# Reading a Nanobody Interface, One Mutant at a Time

The target is a Neocallimastigaceae protein annotated as a mitogen-activated protein kinase, possibly just one domain of it: MDIQKEFDNIISKTQGLQAIIVSDKDGVILIQSTNPAFSLNNIDSSLSTSFAVACDQIGKIGLSKNKSITTFYKYHQMIQFNYNPLIITFIADKNANTGYLLNIGNDFEKPLSAIANSIVNSENNNYNNKQ

The starting binder is a 119-residue nanobody: QVQLQESGGGLVQSGGSLRLSCAASRNLSDFLRMGWYRQAPGNQRELVASILIRGTTNYVDSVKGRFTISRDIAENTVYLQMNSLNPEDTAVYYCKGYIFSDDELYKYWGKGTQVTVSS

Predicted starting complex, target first:
């Protein structure tokens, strides 16, 4: 099962999408896919940790769990999705279709399930730490 | 259950080399990420090197050019080749693995292996 290839394919088929990064709440990168022409220097763990803190604080409003946060920069936009325990980060061109990117990100259960299904757990349940 | 077992630690002279091994009790392709961490007395445990499922590696600056993380999928073993060792590399070295399954992220630690670099 080639999970990296699936994310590479999403990038190639989505106009303006430059990177998909999958991390945990501590900023540990688990999967990274980038458009070859896009240079991504030093993805800082603070991106993921700041999103996790923001989701926790925004959740206190009582509108249910925060699903995503979109940030706009001079030449890019960034969309982060809460798929606890994972954080999925899209980096895209400023002019990329934000609504389309949100639709892709909000339906990311299939790509994540593909990761989960590739792992055969012979003991049916996990025995170490937060299992 | 998942177990990680380190070996290959020991006493070595400054400028010397060691190769650490981390044997996993399951297929290495089940881990999205594996890494080596170290903890010197009185310090926090710190990342040394990591390798993602597709082979992308990363190193902290203090070991770049001296340490190499690699793996042998057939032997379910991850390695840390440590060259040009100095006394500041003295620590307990730990293997860590990340598995994502059933919408949960599982993190497994080995028990550690001591590396001592004498001047």
């Amino acid at each position: 099962m080639d999970i990296q290839k699936e994310f590479d394919n999403i990038i190639s088929k989505t106009q303006g999408l430059q990177a998909i990064i999958v991390s945990d709440k501590d900023g540990v990168i688990l999967i990274q896919s980038t458009n070859p022409a896009f240079s991504l220097n030093n993805i800082d763990s603070s991106l993921s940790t700041s999103f996790a803190v923001a989701c926790d604080q925004i959740g206190k409003i009582g509108l249910s769990k925060n699903k995503s946060i979109t940030t706009f920069y001079k030449y890019h936009q960034m969309i982060q999705f809460n798929y606890n325990p994972l954080i999925i980060t899209f980096i895209a061109d400023k002019n990329a279709n934000t609504g389309y990117l949100l639709n892709i990100g909000n339906d990311f259960e299939k790509p994540l399930s593909a990761i989960a299904n590739s792992i055969v757990n012979s003991e049916n349940n996990n025995y170490n730490n937060k299992q | 259950q998942v177990q990680l077992q380190e070996s290959g630690g020991g006493l070595v002279q400054s400028g010397g080399s060691l190769r650490l091994s981390c044997a996993a009790s399951r297929n290495l392709s089940d881990f999205l990420r594996m890494g080596w961490y170290r903890q010197a007395p009185g310090n926090q445990r710190e990342l040394v090197a990591s390798i993602l499922i597709r082979g992308t590696t990363n190193y902290v600056d203090s070991v770049k050019g001296r340490f190499t993380i690699s793996r042998d999928i057939a032997e379910n073993t991850v390695y840390l080749q440590m060259n040009s060792l100095n006394p500041e590399d003295t620590a307990v070295y730990y293997c860590k693995g990340y598995i994502f399954s059933d919408d949960e992220l599982y993190k497994y630690w080995g028990k550690g292996t001591q590396v001592t670099v004498s001047s």

The site combines a hydrophobic loop-and-strand stretch, target V28 to I31, with nearby D24, P85, L86, L112 and I115. The nanobody meets it with all three binding loops: L32 and R33 in CDR1, L52 and R54 in CDR2, and Y98, F100, L105 and K107 in CDR3. Numbering runs sequentially along each chain rather than following an antibody scheme.

Every structure and binding effect here comes from computation, not measurement. Each mutant is made from the incumbent, the best nanobody so far.

## 1. S29Y/S101A

Problem: S29 in CDR1 has no steady partner, and S101 in CDR3 grazes target A116. Is predicted binding worse or better with S29Y/S101A?

Solution: Better, and this mutant becomes the incumbent. The pose shifts: Y29 rests against target M1, binder L52 gains target L30, and A101 has no steady contact. The ring's longer reach may help, but neither mutation can be credited alone.

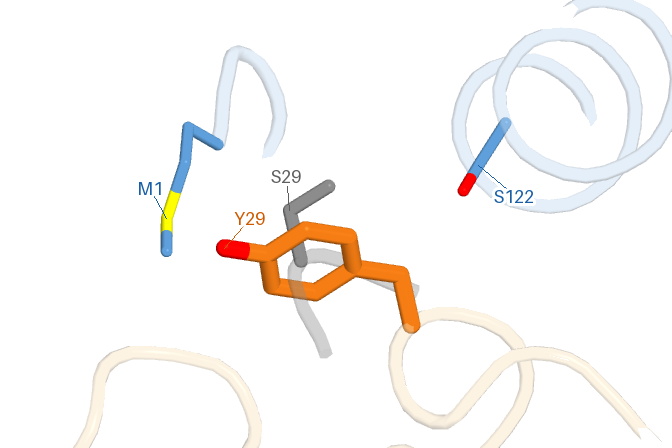
S29Y beside target M1 and S122, with the old side chain gray, the new one orange and target residues blue. Dashes in these pictures mark polar contacts in a single prediction; the text counts only contacts that most of the models share.

## 2. Y29T/D103P

Problem: Y29 lies against target M1, while D103 in CDR3 brushes target P85. Is Y29T/D103P expected to enhance or reduce affinity?

Solution: It is expected to reduce it sharply, and no reliable binding pose emerges. Threonine may be too short to replace the ring, or proline may force CDR3 into an unsuitable shape.

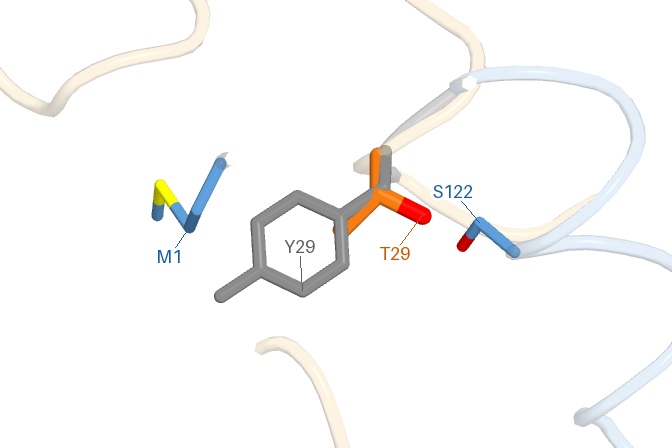
Y29T overlaid on the incumbent's pose, near target M1 and S122.

## 3. L32Y

Problem: L32 in CDR1 nestles among target L30, I31 and I115. Say we engineer in L32Y: gain, loss, or no real change in binding?

Solution: A large predicted loss, with no convincing placement on the target. This single mutation shows that position 32 is sensitive. Tyrosine is probably too bulky, or its hydroxyl too polar, for these aliphatic neighbors.

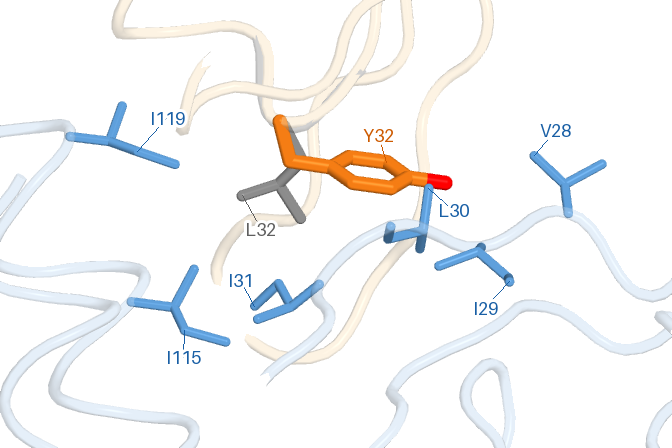
L32Y overlaid on the incumbent's pose, among target L30, I31, I115 and I119.

## 4. L32I/L52F

Problem: L32 touches target L30, I31 and I115, and L52 in CDR2 covers target I29 and L30. What is the net effect of L32I/L52F?

Solution: A large net loss in predicted binding, leaving the pose uncertain. Both replacements are hydrophobic, so shape is the likely problem: isoleucine branches closer to the backbone, and phenylalanine needs more room.

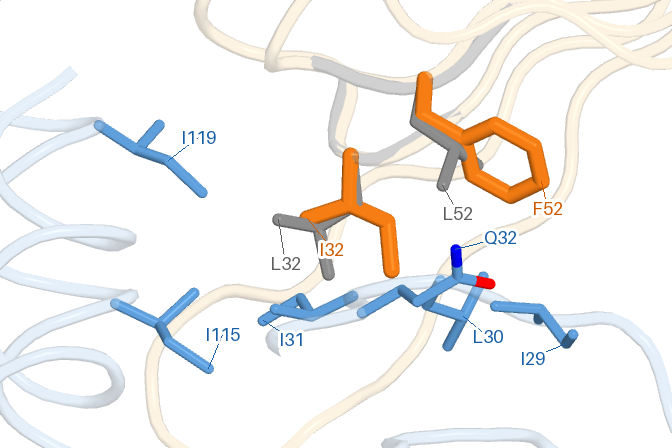
L32I/L52F overlaid on the incumbent's pose, along target I29 to Q32.

## 5. R33W/L52N

Problem: R33 in CDR1 lies across target V28 and L30 and hydrogen-bonds to the backbone of target I29. L52 contacts target I29 and L30. Is modelled binding worse or better with R33W/L52N?

Solution: Far worse, with no dependable pose. Tryptophan probably cannot reproduce arginine's hydrogen-bond geometry, and asparagine would bring a polar amide to a greasy surface. Either could be responsible.

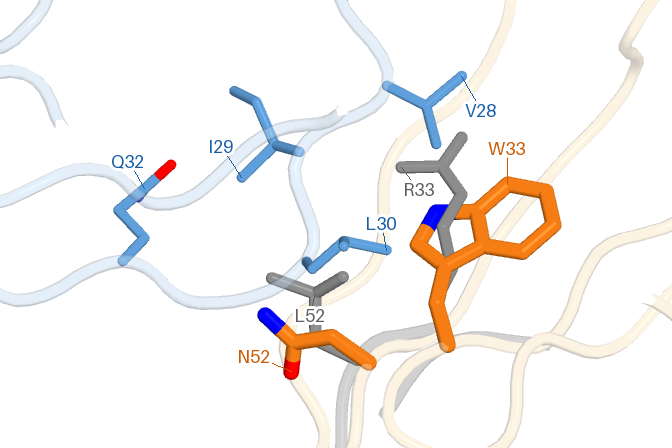
R33W/L52N overlaid on the incumbent's pose, beside target V28, I29 and L30.

## 6. D30T/L105Y

Problem: D30 in CDR1 skims target I119, and L105 in CDR3 sits against target D24, L30 and P85. Should we expect D30T/L105Y to enhance or reduce affinity?

Solution: Neither; predicted binding is about the same, so the incumbent stays. T30 settles against target I119, while Y105 keeps leucine's partners and adds a hydrogen bond to target D24. That bond may only repay the cost of stripping water from the polar groups.

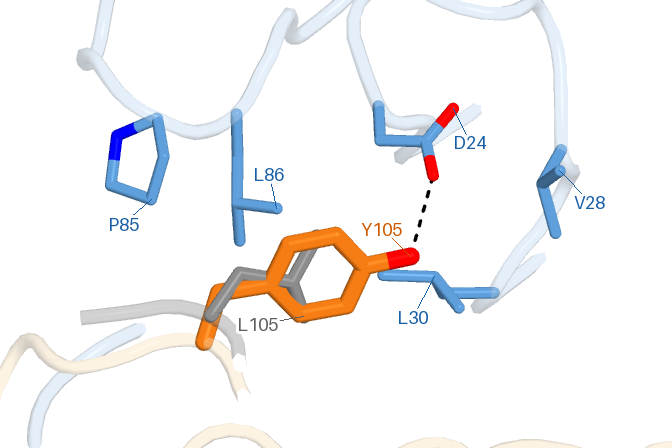
L105Y with target D24, L30 and P85.

## 7. R33E/R54I

Problem: R33 contacts target V28, L30 and the I29 backbone, while R54 in CDR2 leans on target Q4. Suppose we introduce R33E/R54I: gain, loss, or no real change?

Solution: A heavy predicted loss, and the nanobody cannot be placed with confidence. Glutamate's charged side chain cannot donate arginine's hydrogen bond, a plausible cause, though R54I may contribute.

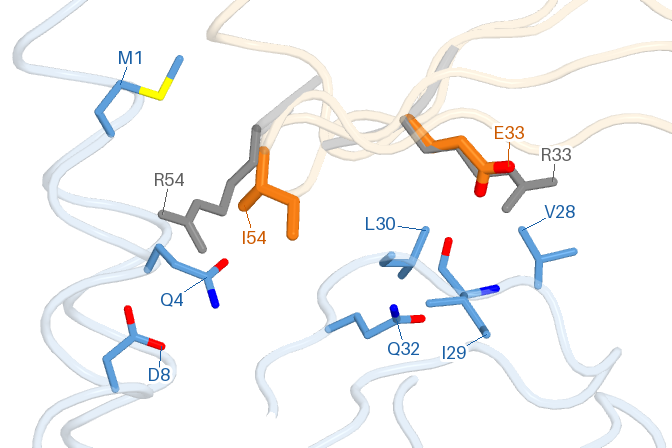
R33E/R54I overlaid on the incumbent's pose, near target Q4, D8 and V28 to L30.

## 8. D30E

Problem: D30 makes only glancing contact with target I119. What is the net effect on binding of lengthening it with D30E?

Solution: Essentially no net effect is predicted, and the mutation is not kept. The pose shifts, and E30 reaches target I119 but also approaches the negative charge of target E123. Added packing and repulsion may cancel.

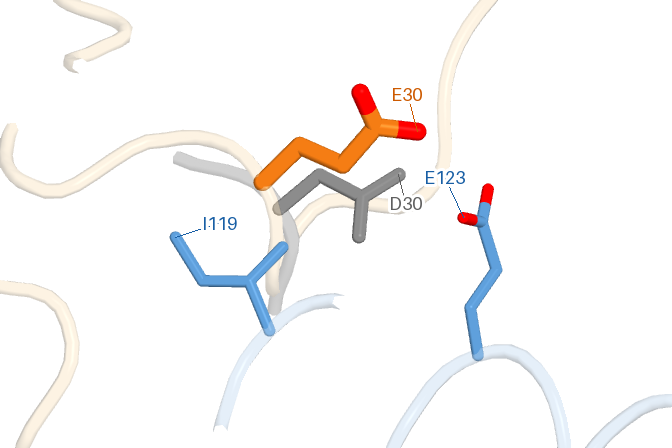
D30E with target I119 and E123.

## 9. F100Y/D103G

Problem: In CDR3, F100 rests on target P85, L86 and I115, and D103 just reaches target P85. Is predicted binding worse or better with F100Y/D103G?

Solution: Better, and both mutations join the incumbent. Y100 contacts target L86, L112 and I115, while G103 brushes target N84 and P85. Tyrosine may seat the ring more favorably, or glycine may let the loop turn more easily; their contributions cannot be separated.

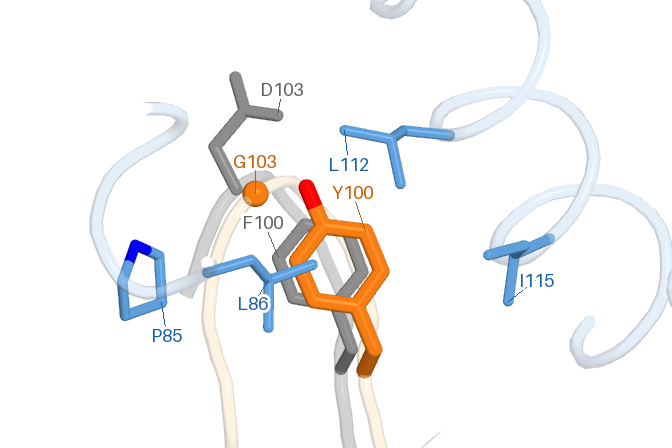
F100Y/D103G with target P85, L86, L112 and I115.

## 10. R33Y/Y98W

Problem: R33 and CDR3's Y98 both cover target V28 and L30, with R33 also bonding to the target's I29 backbone. Is R33Y/Y98W expected to be affinity-enhancing or affinity-reducing?

Solution: Expected to be strongly reducing, with no trustworthy pose. Bulkier rings may crowd this shared patch, and the backbone hydrogen bond is probably lost.

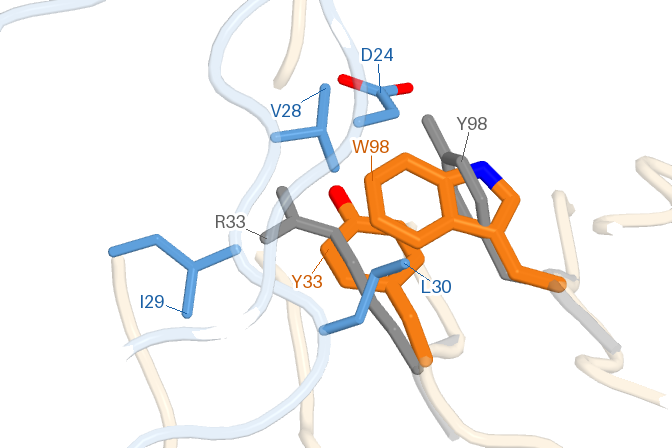
R33Y/Y98W overlaid on the incumbent's pose, by target D24 and V28 to L30.

## 11. Y98T/L105V

Problem: Y98 touches target V28 and L30, and L105 touches target D24, L30 and P85. Say we build Y98T/L105V: gain, loss, or no real change?

Solution: A large computed loss, and the binding arrangement is unresolved. Both replacements are shorter and branch near the backbone, so they may leave target L30 poorly covered.

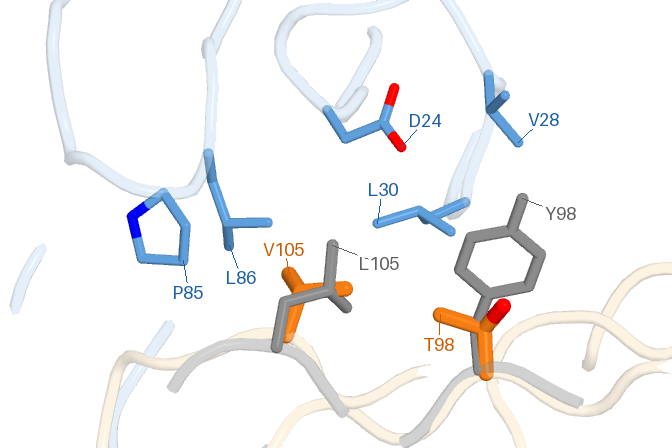
Y98T/L105V overlaid on the incumbent's pose, by target D24, V28, L30 and P85.

## 12. L32I/R33Y

Problem: L32 sits against target L30 and I31, while R33 engages target V28, L30 and the I29 backbone. What is the net effect of altering the incumbent to L32I/R33Y?

Solution: A steep net loss in predicted binding, without a credible pose. Altered branching and a missing hydrogen bond are both plausible causes. Each mutation appears in an earlier unfavorable pair, but neither is isolated.

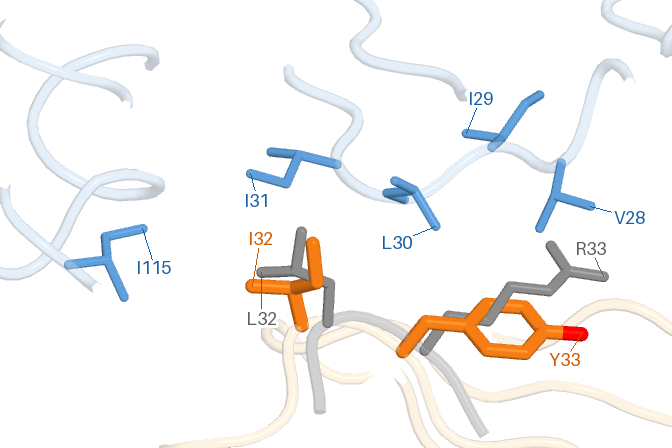
L32I/R33Y with target V28 to I31 and I115.

## 13. R54G

Problem: In the incumbent, R54 lies against target Q4 and forms a salt bridge with target D8. Is modelled binding worse or better with R54G?

Solution: Better, making this the new incumbent. G54 scarcely reaches target Q4 and the bridge is gone, yet binder E104 and Y106 in CDR3 gain contact with target K130. An exposed salt bridge is often worth little, and glycine may let the nanobody settle more comfortably.

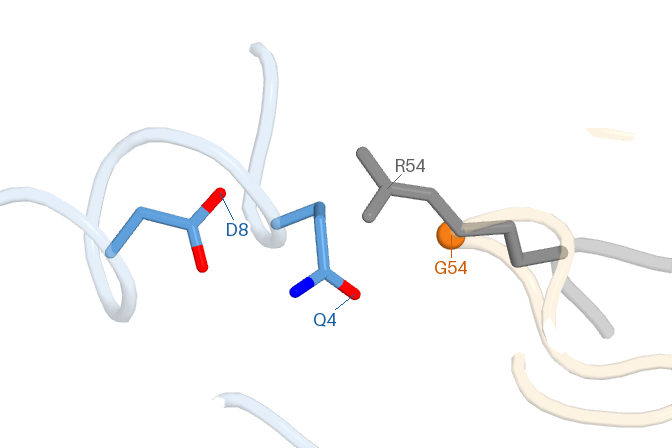
R54G with target Q4 and D8.

## 14. R33K/I53M

Problem: R33 holds target V28, L30 and the I29 backbone, and I53 in CDR2 touches target I3. Is R33K/I53M expected to raise or lower affinity?

Solution: It is expected to lower it greatly, and no pose is well supported. Lysine keeps the charge but lacks arginine's flat guanidinium group, which suggests that geometry matters, although I53M could also be at fault.

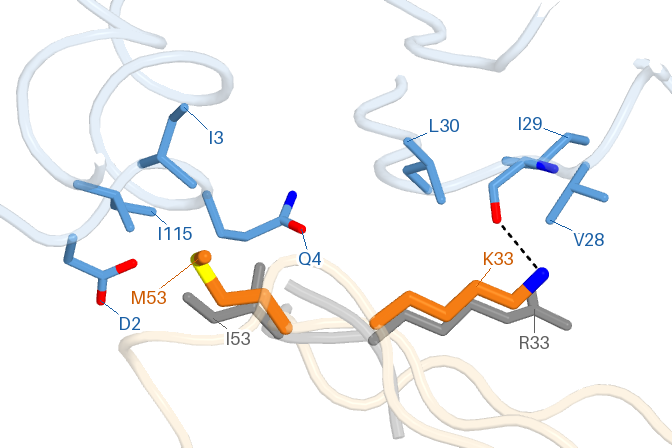
R33K/I53M with target I3 and V28 to L30.

## 15. L105A

Problem: L105 sits amid target D24, L30 and P85. Say we trim it with L105A: gain, loss, or no real change?

Solution: A major predicted loss, with no secure pose. Alanine probably leaves a gap. A need for bulk here also fits the tolerated tyrosine in mutant 6 and the unfavorable valine-containing mutant 11.

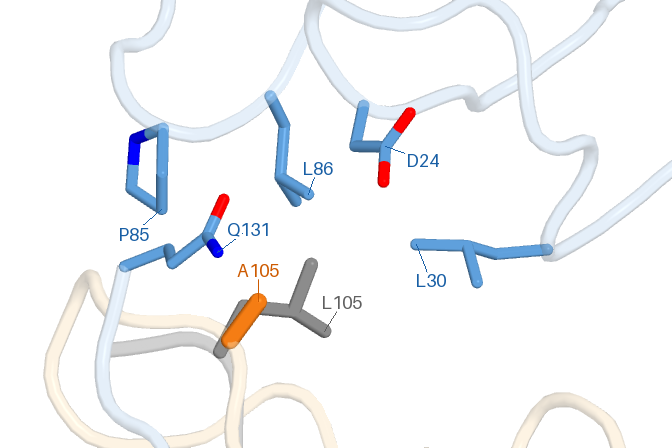
L105A overlaid on the incumbent's pose, among target D24, L30 and P85.

## 16. L32V/Y100L

Problem: L32 contacts target L30, I31 and I115, and Y100 contacts target L86, L112 and I115. What is the net effect of L32V/Y100L?

Solution: A net loss in predicted binding. In a shifted pose, V32 keeps target L30 and I31, L100 keeps only target L86, and binder E104 loses target K130. The smaller side chains seem unable to reach target L112 and I115.

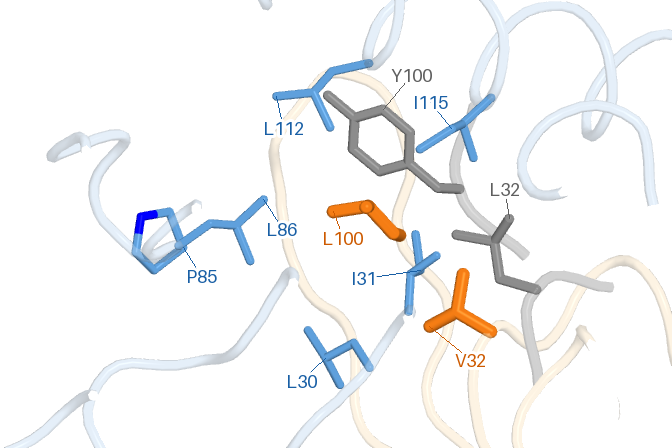
L32V/Y100L with target L30, I31, L86, L112 and I115.

## 17. L32M/E104W

Problem: L32 meets target L30, I31 and I115, while E104 rests against target K130. Is predicted binding worse or better with L32M/E104W?

Solution: Far worse. M32 keeps leucine's partners, but the pose shifts, W104 merely grazes target P85, and both W104 and Y106 are out of contact with target K130. Losing that edge of the interface may explain the drop, though methionine could also fit less well.

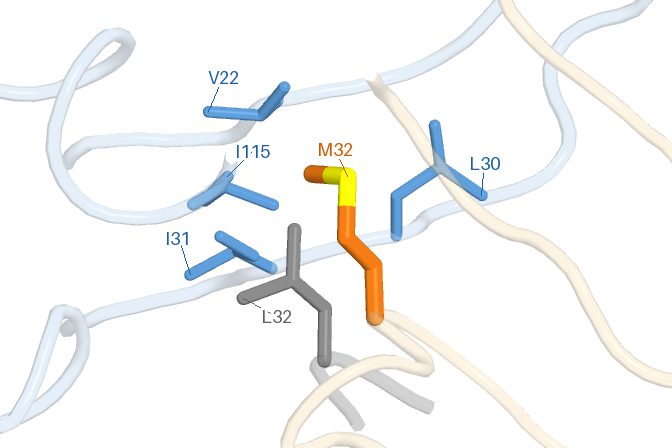
L32M with target V22, L30, I31 and I115.

## The final design and what this target wants

The best design is mutant 13, which carries S29Y/R54G/F100Y/S101A/D103G and is predicted to bind far better than the start, with a confidently modelled interface.

Its sequence is: QVQLQESGGGLVQSGGSLRLSCAASRNLYDFLRMGWYRQAPGNQRELVASILIGGTTNYVDSVKGRFTISRDIAENTVYLQMNSLNPEDTAVYYCKGYIYADGELYKYWGKGTQVTVSS

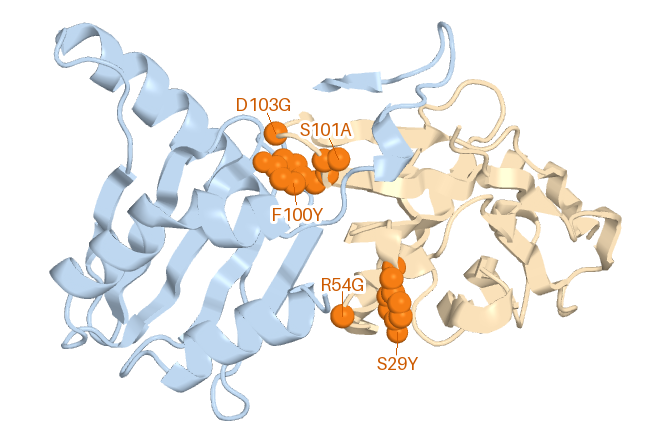
The final complex, with the target pale blue, the binder pale orange and side chains that differ from the start as orange spheres.

The predictions favor a closely fitted, largely hydrophobic cover over target L30 and its neighbors, built from binder L32, R33, L52, Y98 and L105. They favor leucine at 32 and 52, tyrosine at 98, and a side chain at least as large as leucine at 105. At 33 they favor arginine, which combines packing with a hydrogen bond to the target's I29 backbone. Within this core, only 32 and 105 are tested by single mutations; the rest is inferred from pairs.

Around the core, the predictions favor an aromatic ring at binder 100 that spans target L86, L112 and I115. The final model also pairs binder I53 with target I3, binder E104 and Y106 with target K130, and the never-mutated binder K107 with target D24 in a salt bridge.

The room for change appears to lie at the rim: glycine is favored at binder 54, position 30 is tolerant, and Y29, A101 and G103 each arrive in a favorable pair. The predictions argue against shrinking or rebranching the core side chains, putting a ring at 32, or replacing R33. Nor do they reward every polar contact: a mutant with an added hydrogen bond gains nothing, while one that gives up a salt bridge improves predicted binding.